# Fitting an antibody Fv to a DUF2642 protein

An isoleucine, in a loop between two strands, stands out at the binding site of this target, a DUF2642 domain-containing protein from Aneurinibacillus sp. Ricciae_BoGa-3. The binder is an antibody Fv. All structures and outcomes here come from computation, and none is measured.

Target sequence: MYYPMFFYASPVSNQVGYAREQTPKTPFMDHLTTQIGNVIFVATPIGVIKGTLEAIFSDSILVKSNAAPYHIRLEQIIYFTY

Starting design: VH: QVQLQESGPGLVKPSETLSLTCTVSGGVKISSLLGLGWIRQPPGKGLEWIGSIVLQRYTIYNPSLKSRVTISVDTSKNQFSLKMNSMTAADTAVYYCARLLFEEPTDDNPIGTLYFDYWGQGTLVTVSS VL: QSALTQPPSVSGAPGQRVAISCTGSSANIGAGADVHWYQQLPRTAPKLLIYGRTKRPSGVPDRFSGSQSGTSASLVITGLQPEDEADYFCQSVDYSLAAAVFGTGTKVTVL

Modelled complex:
Amino acid sequence: MYYPMFFYASPVSNQVGYAREQTPKTPFMDHLTTQIGNVIFVATPIGVIKGTLEAIFSDSILVKSNAAPYHIRLEQIIYFTY
Amino acid sequence: QVQLQESGPGLVKPSETLSLTCTVSGGVKISSLLGLGWIRQPPGKGLEWIGSIVLQRYTIYNPSLKSRVTISVDTSKNQFSLKMNSMTAADTAVYYCARLLFEEPTDDNPIGTLYFDYWGQGTLVTVSS
Amino acid sequence: QSALTQPPSVSGAPGQRVAISCTGSSANIGAGADVHWYQQLPRTAPKLLIYGRTKRPSGVPDRFSGSQSGTSASLVITGLQPEDEADYFCQSVDYSLAAAVFGTGTKVTVL
């Protein structure tokens, strides 16, 4: 089974909650965690996504914009700004 | 004004490795650019994105080519390079390098995507036995 | 790899209006990815014509305009000129492939 895992954009009807913390504690992840609930800009090799950081998972983040969810793999994040 | 010029062999034998360079000039250092990409065009056909490099480090490749493509930067020479292994006749094309930018996201358009605002002149690579 | 679909050719007389469609899918244009457009004059490199759906770089005449809705985008040329005879390509991003994707290309002929 193959996931095309660089970006995942889908409408999430109501149930993308914050997963239990499973990510390694690093300065990058600590800074990212402080932005939960805030609007951020996430840069990836194919573009920039603006949205609210809703959750951090072990290998990805959930960013919502105009109620549309974007699941962005951590390995694809170049940087974020806020 | 940025200038981009592709260079490399015009003829490659089947199964060999293509090496192309794109020289950045016009008073512009490659370290000041967001990114660069390689795009190819078979004679009389459309454009195909090969891959890109962002901030001199973050590479991404066309999935159909990823297993045989490497893109790299040499900042001391102000050069951007493409290597493509296992060339076949289907790889005969004009190869372009191009400057990569991201469109800025807004509240109405929250996804800004890459585009290529300046292109080199291109170099023809023929794969022939 | 999924390509964006364009008509192979369109034509018009000088002064007329032509439109070029660019049709994608829910994985690219339909996911909100911007469409950009390039003009390729005979025997030359592509040149950026429209970016961010509707924006014209400096030097591009306002007779070129872009729009985007649903899974499709359109490039419109009004007041068609002989020098507009070229190939036109749309380009976007496909999120399922994590890739830049180009349209199949449209040759504009000025009659």

Numbering is sequential along each chain, with no antibody scheme. Binder residues are marked heavy-chain or light-chain; all others are the target's.

The isoleucine is I46, and both antibody chains touch it. CDR-H3 runs along the following strand, hydrogen bonding to the backbone of I46, V48 and K50, while CDR-H2 meets I78 and Y79. Each candidate is made from the best design so far and compared with it.

## Light-chain Y95F

Problem: What does light-chain Y95F do in CDR-L3?

Solution: It ranks better and is kept. The tyrosine touches target F7 and I46, the phenylalanine only I46. Shedding the hydroxyl may suit this nonpolar neighbor, though no new contact explains the gain.

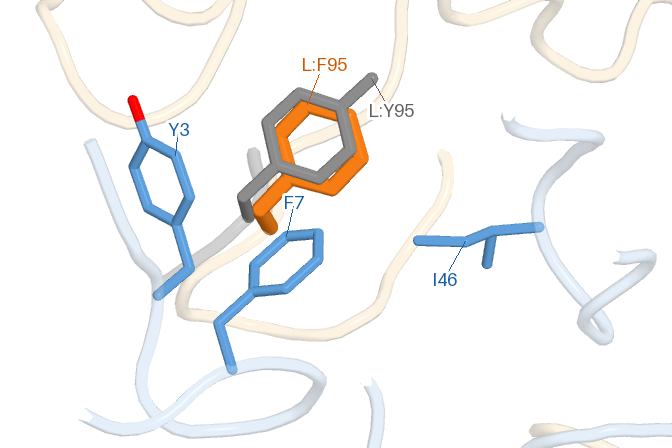
Light-chain Y95F near target F7 and I46, with the old side chain gray, the new one orange and target residues blue. Here and below, any dashes link polar atoms that lie close in one sampled model; a bond that most other predictions lack is treated as absent in the text.

## Heavy-chain F102N and light-chain F95S

Problem: How does heavy-chain F102N fare with light-chain F95S?

Solution: The pair ranks far worse, and no reliable binding position emerges. The heavy-chain ring had covered target P45 through V48, and the light-chain ring I46. Small polar replacements probably leave too little to cover this surface.

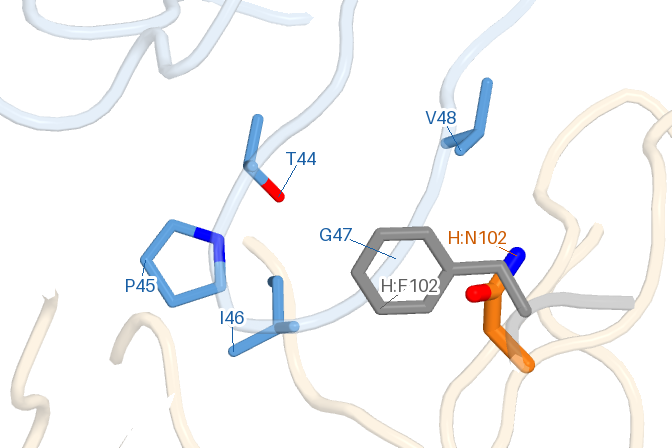
Heavy-chain F102N beside target residues T44 through V48.

## Heavy-chain Y58M

Problem: Does heavy-chain Y58M change the ranking?

Solution: It ranks about the same, so tyrosine stays. The flexible methionine keeps the CDR-H2 contact with target I78 and also reaches P45 and Q76, to no evident benefit.

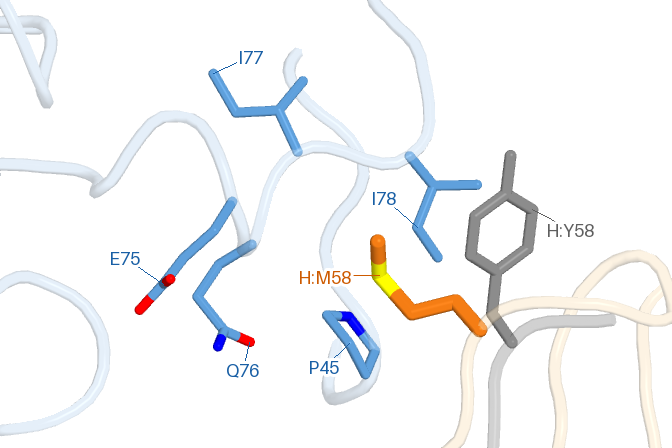
Heavy-chain Y58M with target P45, Q76 and I78.

## Heavy-chain I111V and light-chain A98F

Problem: What comes of heavy-chain I111V plus light-chain A98F?

Solution: This candidate ranks better, and both substitutions carry forward. Valine meets target I49 and Y70 as isoleucine did. Where alanine only grazed I46, phenylalanine lies against T44, P45, I46 and Q76.

The Fv repositions: light-chain F95 gains I49 and Y70, while heavy-chain F102 leaves I46 and heavy-chain D107 loses its hydrogen bond to N66. Fuller coverage of the loop is a plausible cause, but neither substitution is tested alone.

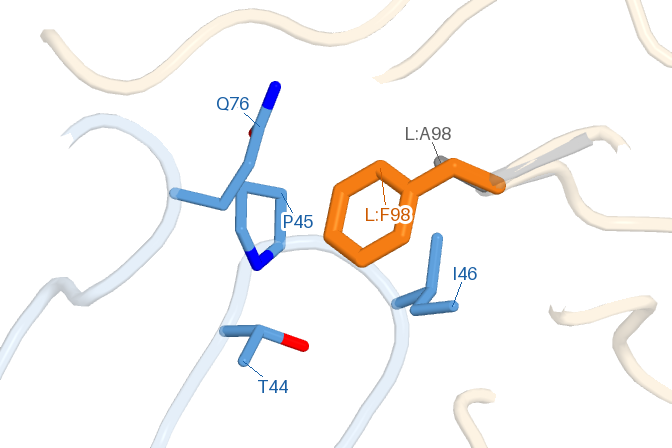
Light-chain A98F with target T44, P45, I46 and Q76, the old binder overlaid on the new pose.

## Heavy-chain L114P

Problem: What is the effect of heavy-chain L114P in CDR-H3?

Solution: It ranks worse and is dropped. Leucine both rests against target I46 and pairs with its backbone. Proline keeps the touch but, having no amide hydrogen to donate, loses the hydrogen bond, which likely contributes. Light-chain F95 also slips off I46.

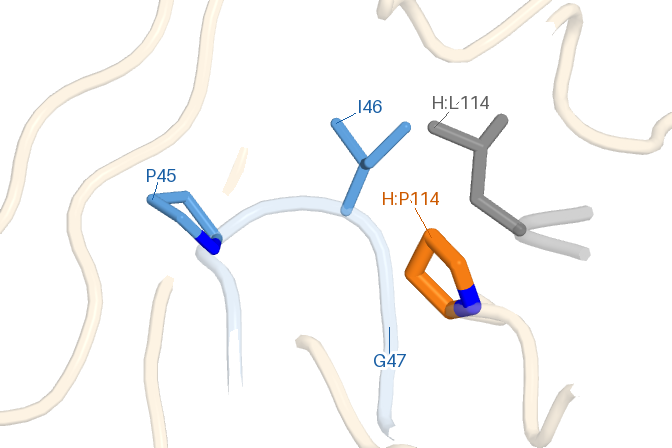
Heavy-chain L114P beside target P45, I46 and G47.

## Heavy-chain L114P and light-chain F98V

Problem: And if heavy-chain L114P comes with light-chain F98V?

Solution: Together they rank worse, and neither is kept. The backbone bond to target I46 disappears again, and valine merely brushes I46 where the ring spanned T44 through I46 and Q76. Since proline alone already hurts, valine's share is unclear.

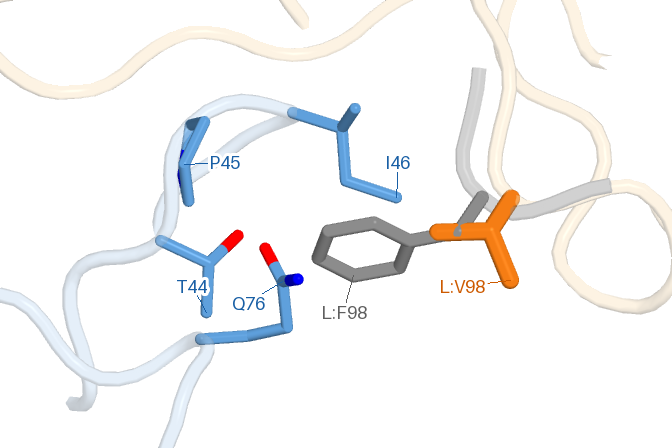
Light-chain F98V with target T44, P45, I46 and Q76.

## Light-chain V93P/A99E

Problem: Where does light-chain V93P/A99E rank?

Solution: Far worse, so it is discarded. Proline contacts target I46 as valine did, and glutamate stays as marginal to I46 as alanine. The contacts leave the drop unexplained; a strained CDR-L3 or a charge near nonpolar surface could be responsible.

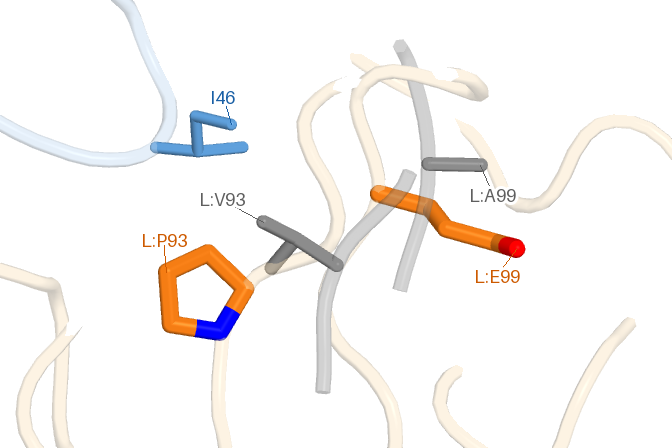
Light-chain V93P/A99E around target I46.

## Heavy-chain F102Y/T113D

Problem: What does heavy-chain F102Y/T113D bring?

Solution: The ranking is essentially unchanged, and the pair is not adopted. Tyrosine retains the ring's contacts with target P45, G47 and V48 and adds hydrogen bonds to the backbone of T44 and P45. Aspartate, like threonine, hardly reaches I46 and G47, and heavy-chain V111 loses I49. Gains and costs may cancel.

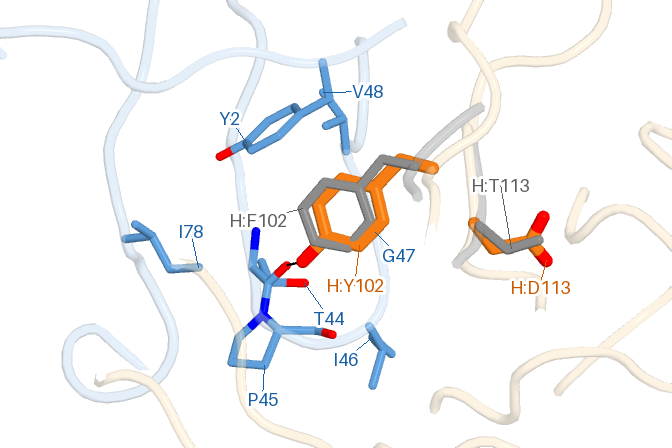
Heavy-chain F102Y/T113D near target residues T44 through V48.

## Heavy-chain V54I and light-chain F95S

Problem: How does heavy-chain V54I do alongside light-chain F95S?

Solution: The candidate ranks worse and is set aside. The longer isoleucine adds target P45 to valine's contact with I78, but serine holds none of the ring's contacts with I46, I49 and Y70. That lost packing is the likelier cause.

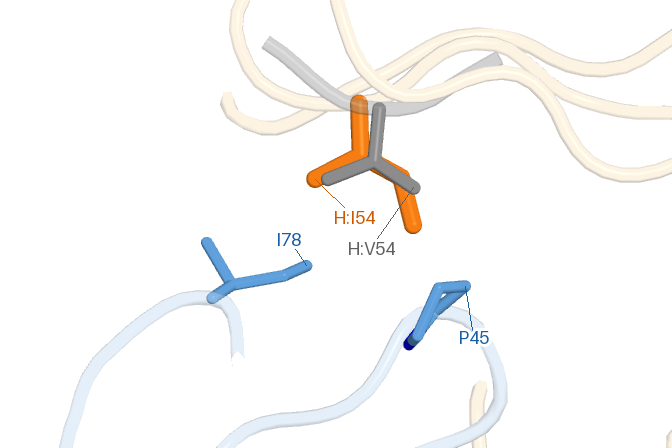
Heavy-chain V54I with target P45 and I78.

## Heavy-chain G112S and light-chain F95H

Problem: What follows from heavy-chain G112S with light-chain F95H?

Solution: They rank better, and both are kept. Serine preserves glycine's backbone pairing with target V48. Histidine, a smaller and more polar ring, retains I46 and Y70 but gives up I49. Elsewhere, heavy-chain V54 trades I78 for P45, heavy-chain Y58 gains P45 and heavy-chain F102 regains I46, suggesting a closer fit around the loop.

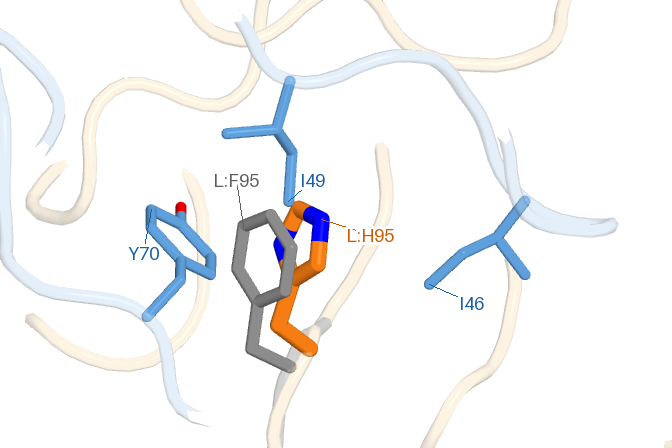
Light-chain F95H with target I46, I49 and Y70.

## Heavy-chain P110G/L114E

Problem: How does CDR-H3 respond to heavy-chain P110G/L114E?

Solution: The design ranks far worse, and both are rejected. The backbone bonds to target K50 and I46 survive, but glutamate lacks leucine's packing against I46, and light-chain H95 loses I46 too. Backbone pairing alone seems insufficient, though glycine may also loosen the loop.

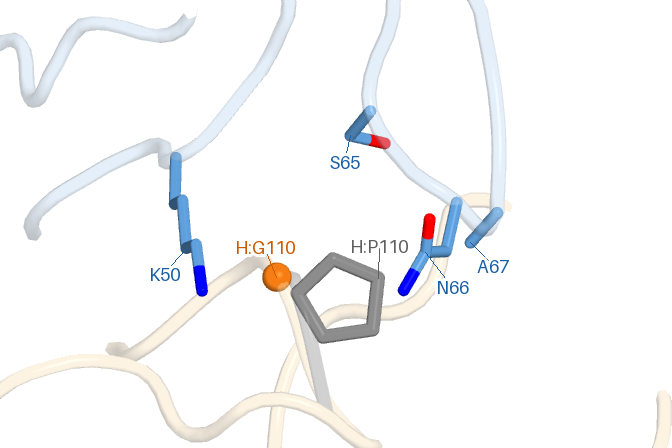
Heavy-chain P110G near target K50, S65, N66 and A67.

## Heavy-chain S112G

Problem: What happens when heavy-chain S112G restores the starting residue?

Solution: It ranks worse, so serine stays. Either residue pairs with the backbone of target V48, but with glycine, heavy-chain Y58 loses P45 and heavy-chain F102 loses I46. This single substitution shows that serine itself helps, perhaps by making the loop less flexible.

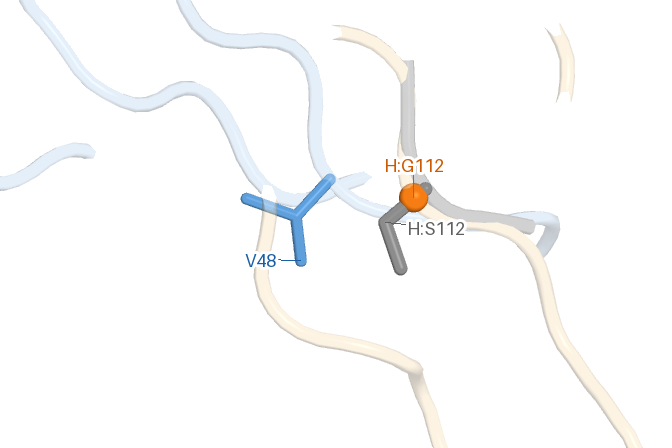
Heavy-chain S112G beside target V48.

## Heavy-chain V54H/L114D

Problem: What is the result of heavy-chain V54H/L114D?

Solution: This pair ranks far worse and is not retained. Histidine loses valine's contact with target P45, and aspartate loses both the packing and the backbone bond at I46. The Fv moves, and heavy-chain F102 comes away from P45 through G47. Polar or charged groups here seem ill matched to the nonpolar loop.

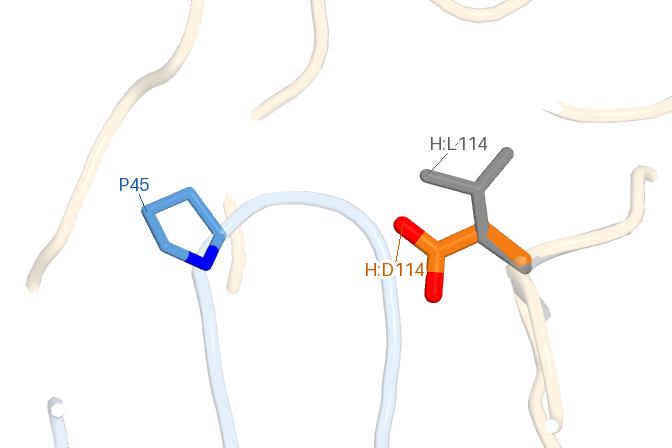
Heavy-chain L114D near target P45, the old binder overlaid on the new pose.

## Light-chain A33M/V93I

Problem: How do the larger side chains of light-chain A33M/V93I fare?

Solution: They rank far worse and are dropped. Methionine reaches from CDR-L1 to target Y70, which alanine only skimmed, and isoleucine keeps valine's contact with I46. Light-chain H95 loses I46, so crowding is possible, but the contacts do not account for so large a fall.

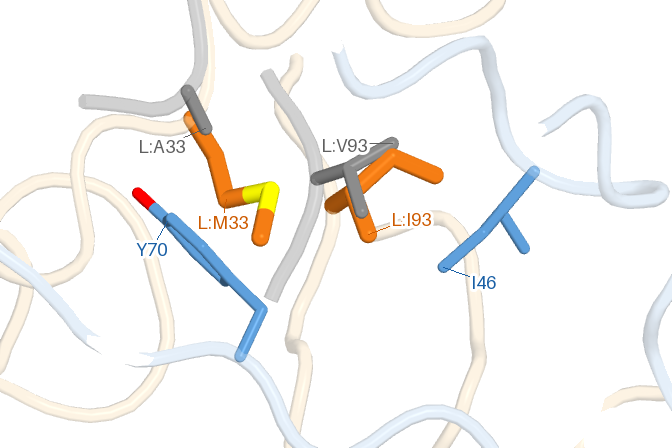
Light-chain A33M/V93I with target I46 and Y70.

## Heavy-chain I60V/F102R

Problem: Where does heavy-chain I60V/F102R leave the design?

Solution: It ranks better, and both substitutions carry forward. Valine touches target I46 as well as P45. Arginine gives up the ring's contacts with those two residues but still lies along G47 and V48, and it hydrogen bonds to Y79 and the backbone of T44. A long stem with a polar tip plausibly suits this mixed surface, although the credit cannot be divided.

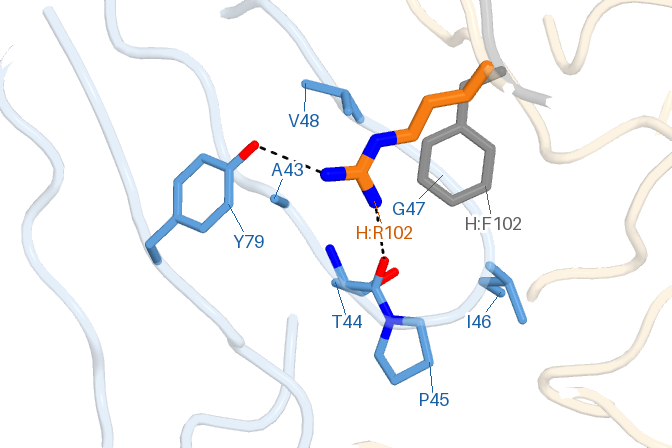
Heavy-chain F102R with target T44, G47, V48 and Y79.

## Light-chain H95I/F98G

Problem: What does light-chain H95I/F98G do?

Solution: It ranks far worse and is discarded. Isoleucine meets target Y70 as histidine did, but glycine has no side chain to cover T44, P45, I46 and Q76. Heavy-chain R102 also loses G47. The missing phenylalanine is the more likely cause.

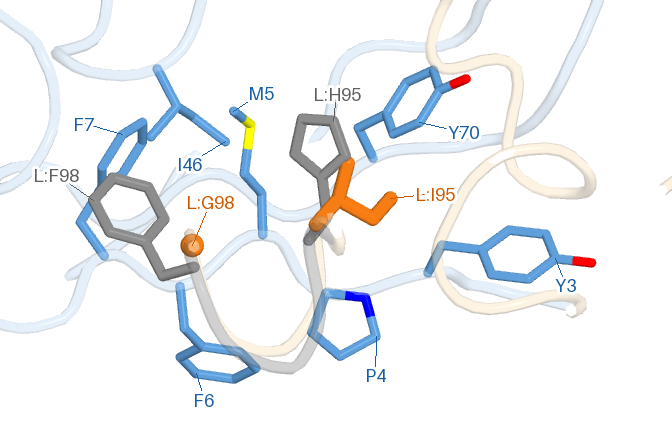
Light-chain H95I/F98G with target I46 and Y70, the old binder overlaid on the new pose.

## Light-chain H95G/F98N

Problem: How does light-chain H95G/F98N compare?

Solution: It ranks worse, so both rings stay. Glycine lets go of target Y70, and asparagine exchanges phenylalanine's broad packing for a hydrogen bond to Q76. That bond apparently cannot repay the combined loss.

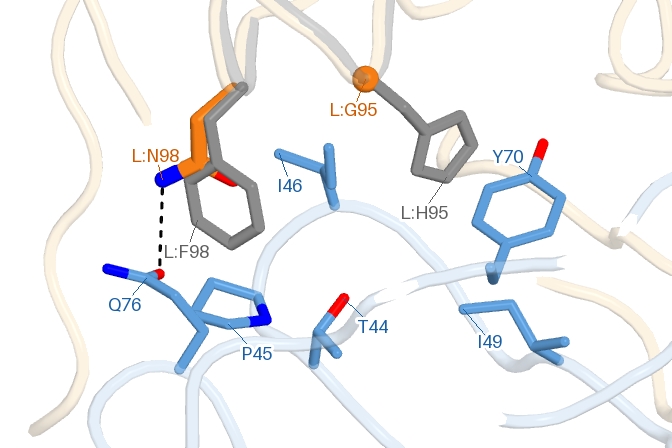
Light-chain H95G/F98N with target T44 through I46, Y70 and Q76.

## Heavy-chain P105G

Problem: What difference does heavy-chain P105G make?

Solution: The candidate ranks far worse, and proline stays. Its ring sits against target F41, V48 and K50, which glycine scarcely reaches, and the Fv settles differently. Proline probably supplies both nonpolar contact and stiffness to CDR-H3.

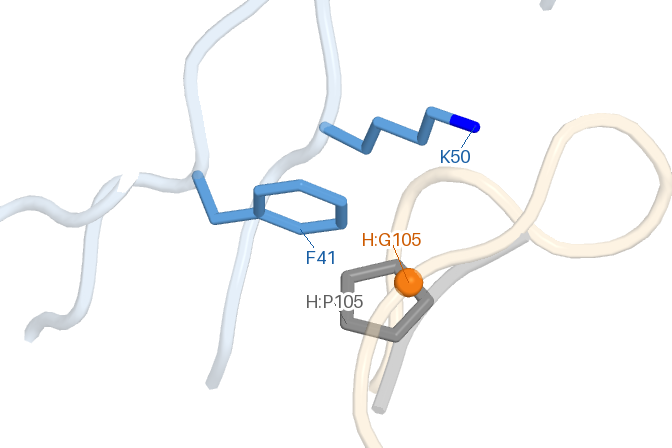
Heavy-chain P105G with target F41 and K50, the old binder overlaid on the new pose.

## The resulting design

The best design overall carries heavy-chain I60V/F102R/I111V/G112S and light-chain Y95H/A98F. It ranks far better than the start, and its interface is predicted with confidence.

Final design: VH: QVQLQESGPGLVKPSETLSLTCTVSGGVKISSLLGLGWIRQPPGKGLEWIGSIVLQRYTVYNPSLKSRVTISVDTSKNQFSLKMNSMTAADTAVYYCARLLREEPTDDNPVSTLYFDYWGQGTLVTVSS VL: QSALTQPPSVSGAPGQRVAISCTGSSANIGAGADVHWYQQLPRTAPKLLIYGRTKRPSGVPDRFSGSQSGTSASLVITGLQPEDEADYFCQSVDHSLFAAVFGTGTKVTVL

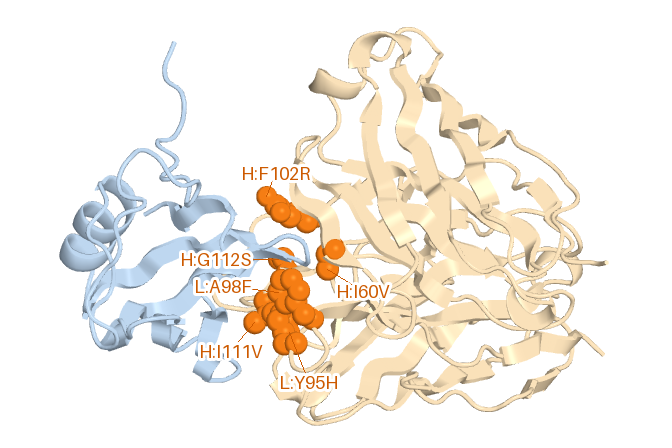
The whole final complex, target pale blue and binder pale orange, with side chains that differ from the start as orange spheres.

## What this target wants

The predictions favor nonpolar cover around target P45 and I46, supplied by heavy-chain V54, V60 and L114 and light-chain V93 and F98. They also favor keeping CDR-H3 paired with the target backbone: heavy-chain L114 with I46, heavy-chain S112 with V48, and heavy-chain P110 with K50. Serine is preferred over glycine at heavy-chain 112, as is proline at heavy-chain 105, against F41 and V48.

Polar groups fit where they have partners. Heavy-chain D107 forms a salt bridge with K50, and heavy-chain R102 reaches T44 and Y79 while still lying along the strand. At light-chain 95, the favored designs keep an aromatic ring, ending with histidine against Y70.

The predictions argue against proline at heavy-chain 114. With less certainty, because the substitutions come in pairs, they disfavor acidic residues there, small side chains at light-chain 95 and 98, and proline or added bulk at light-chain 93. Extra contacts alone do not ensure a better rank.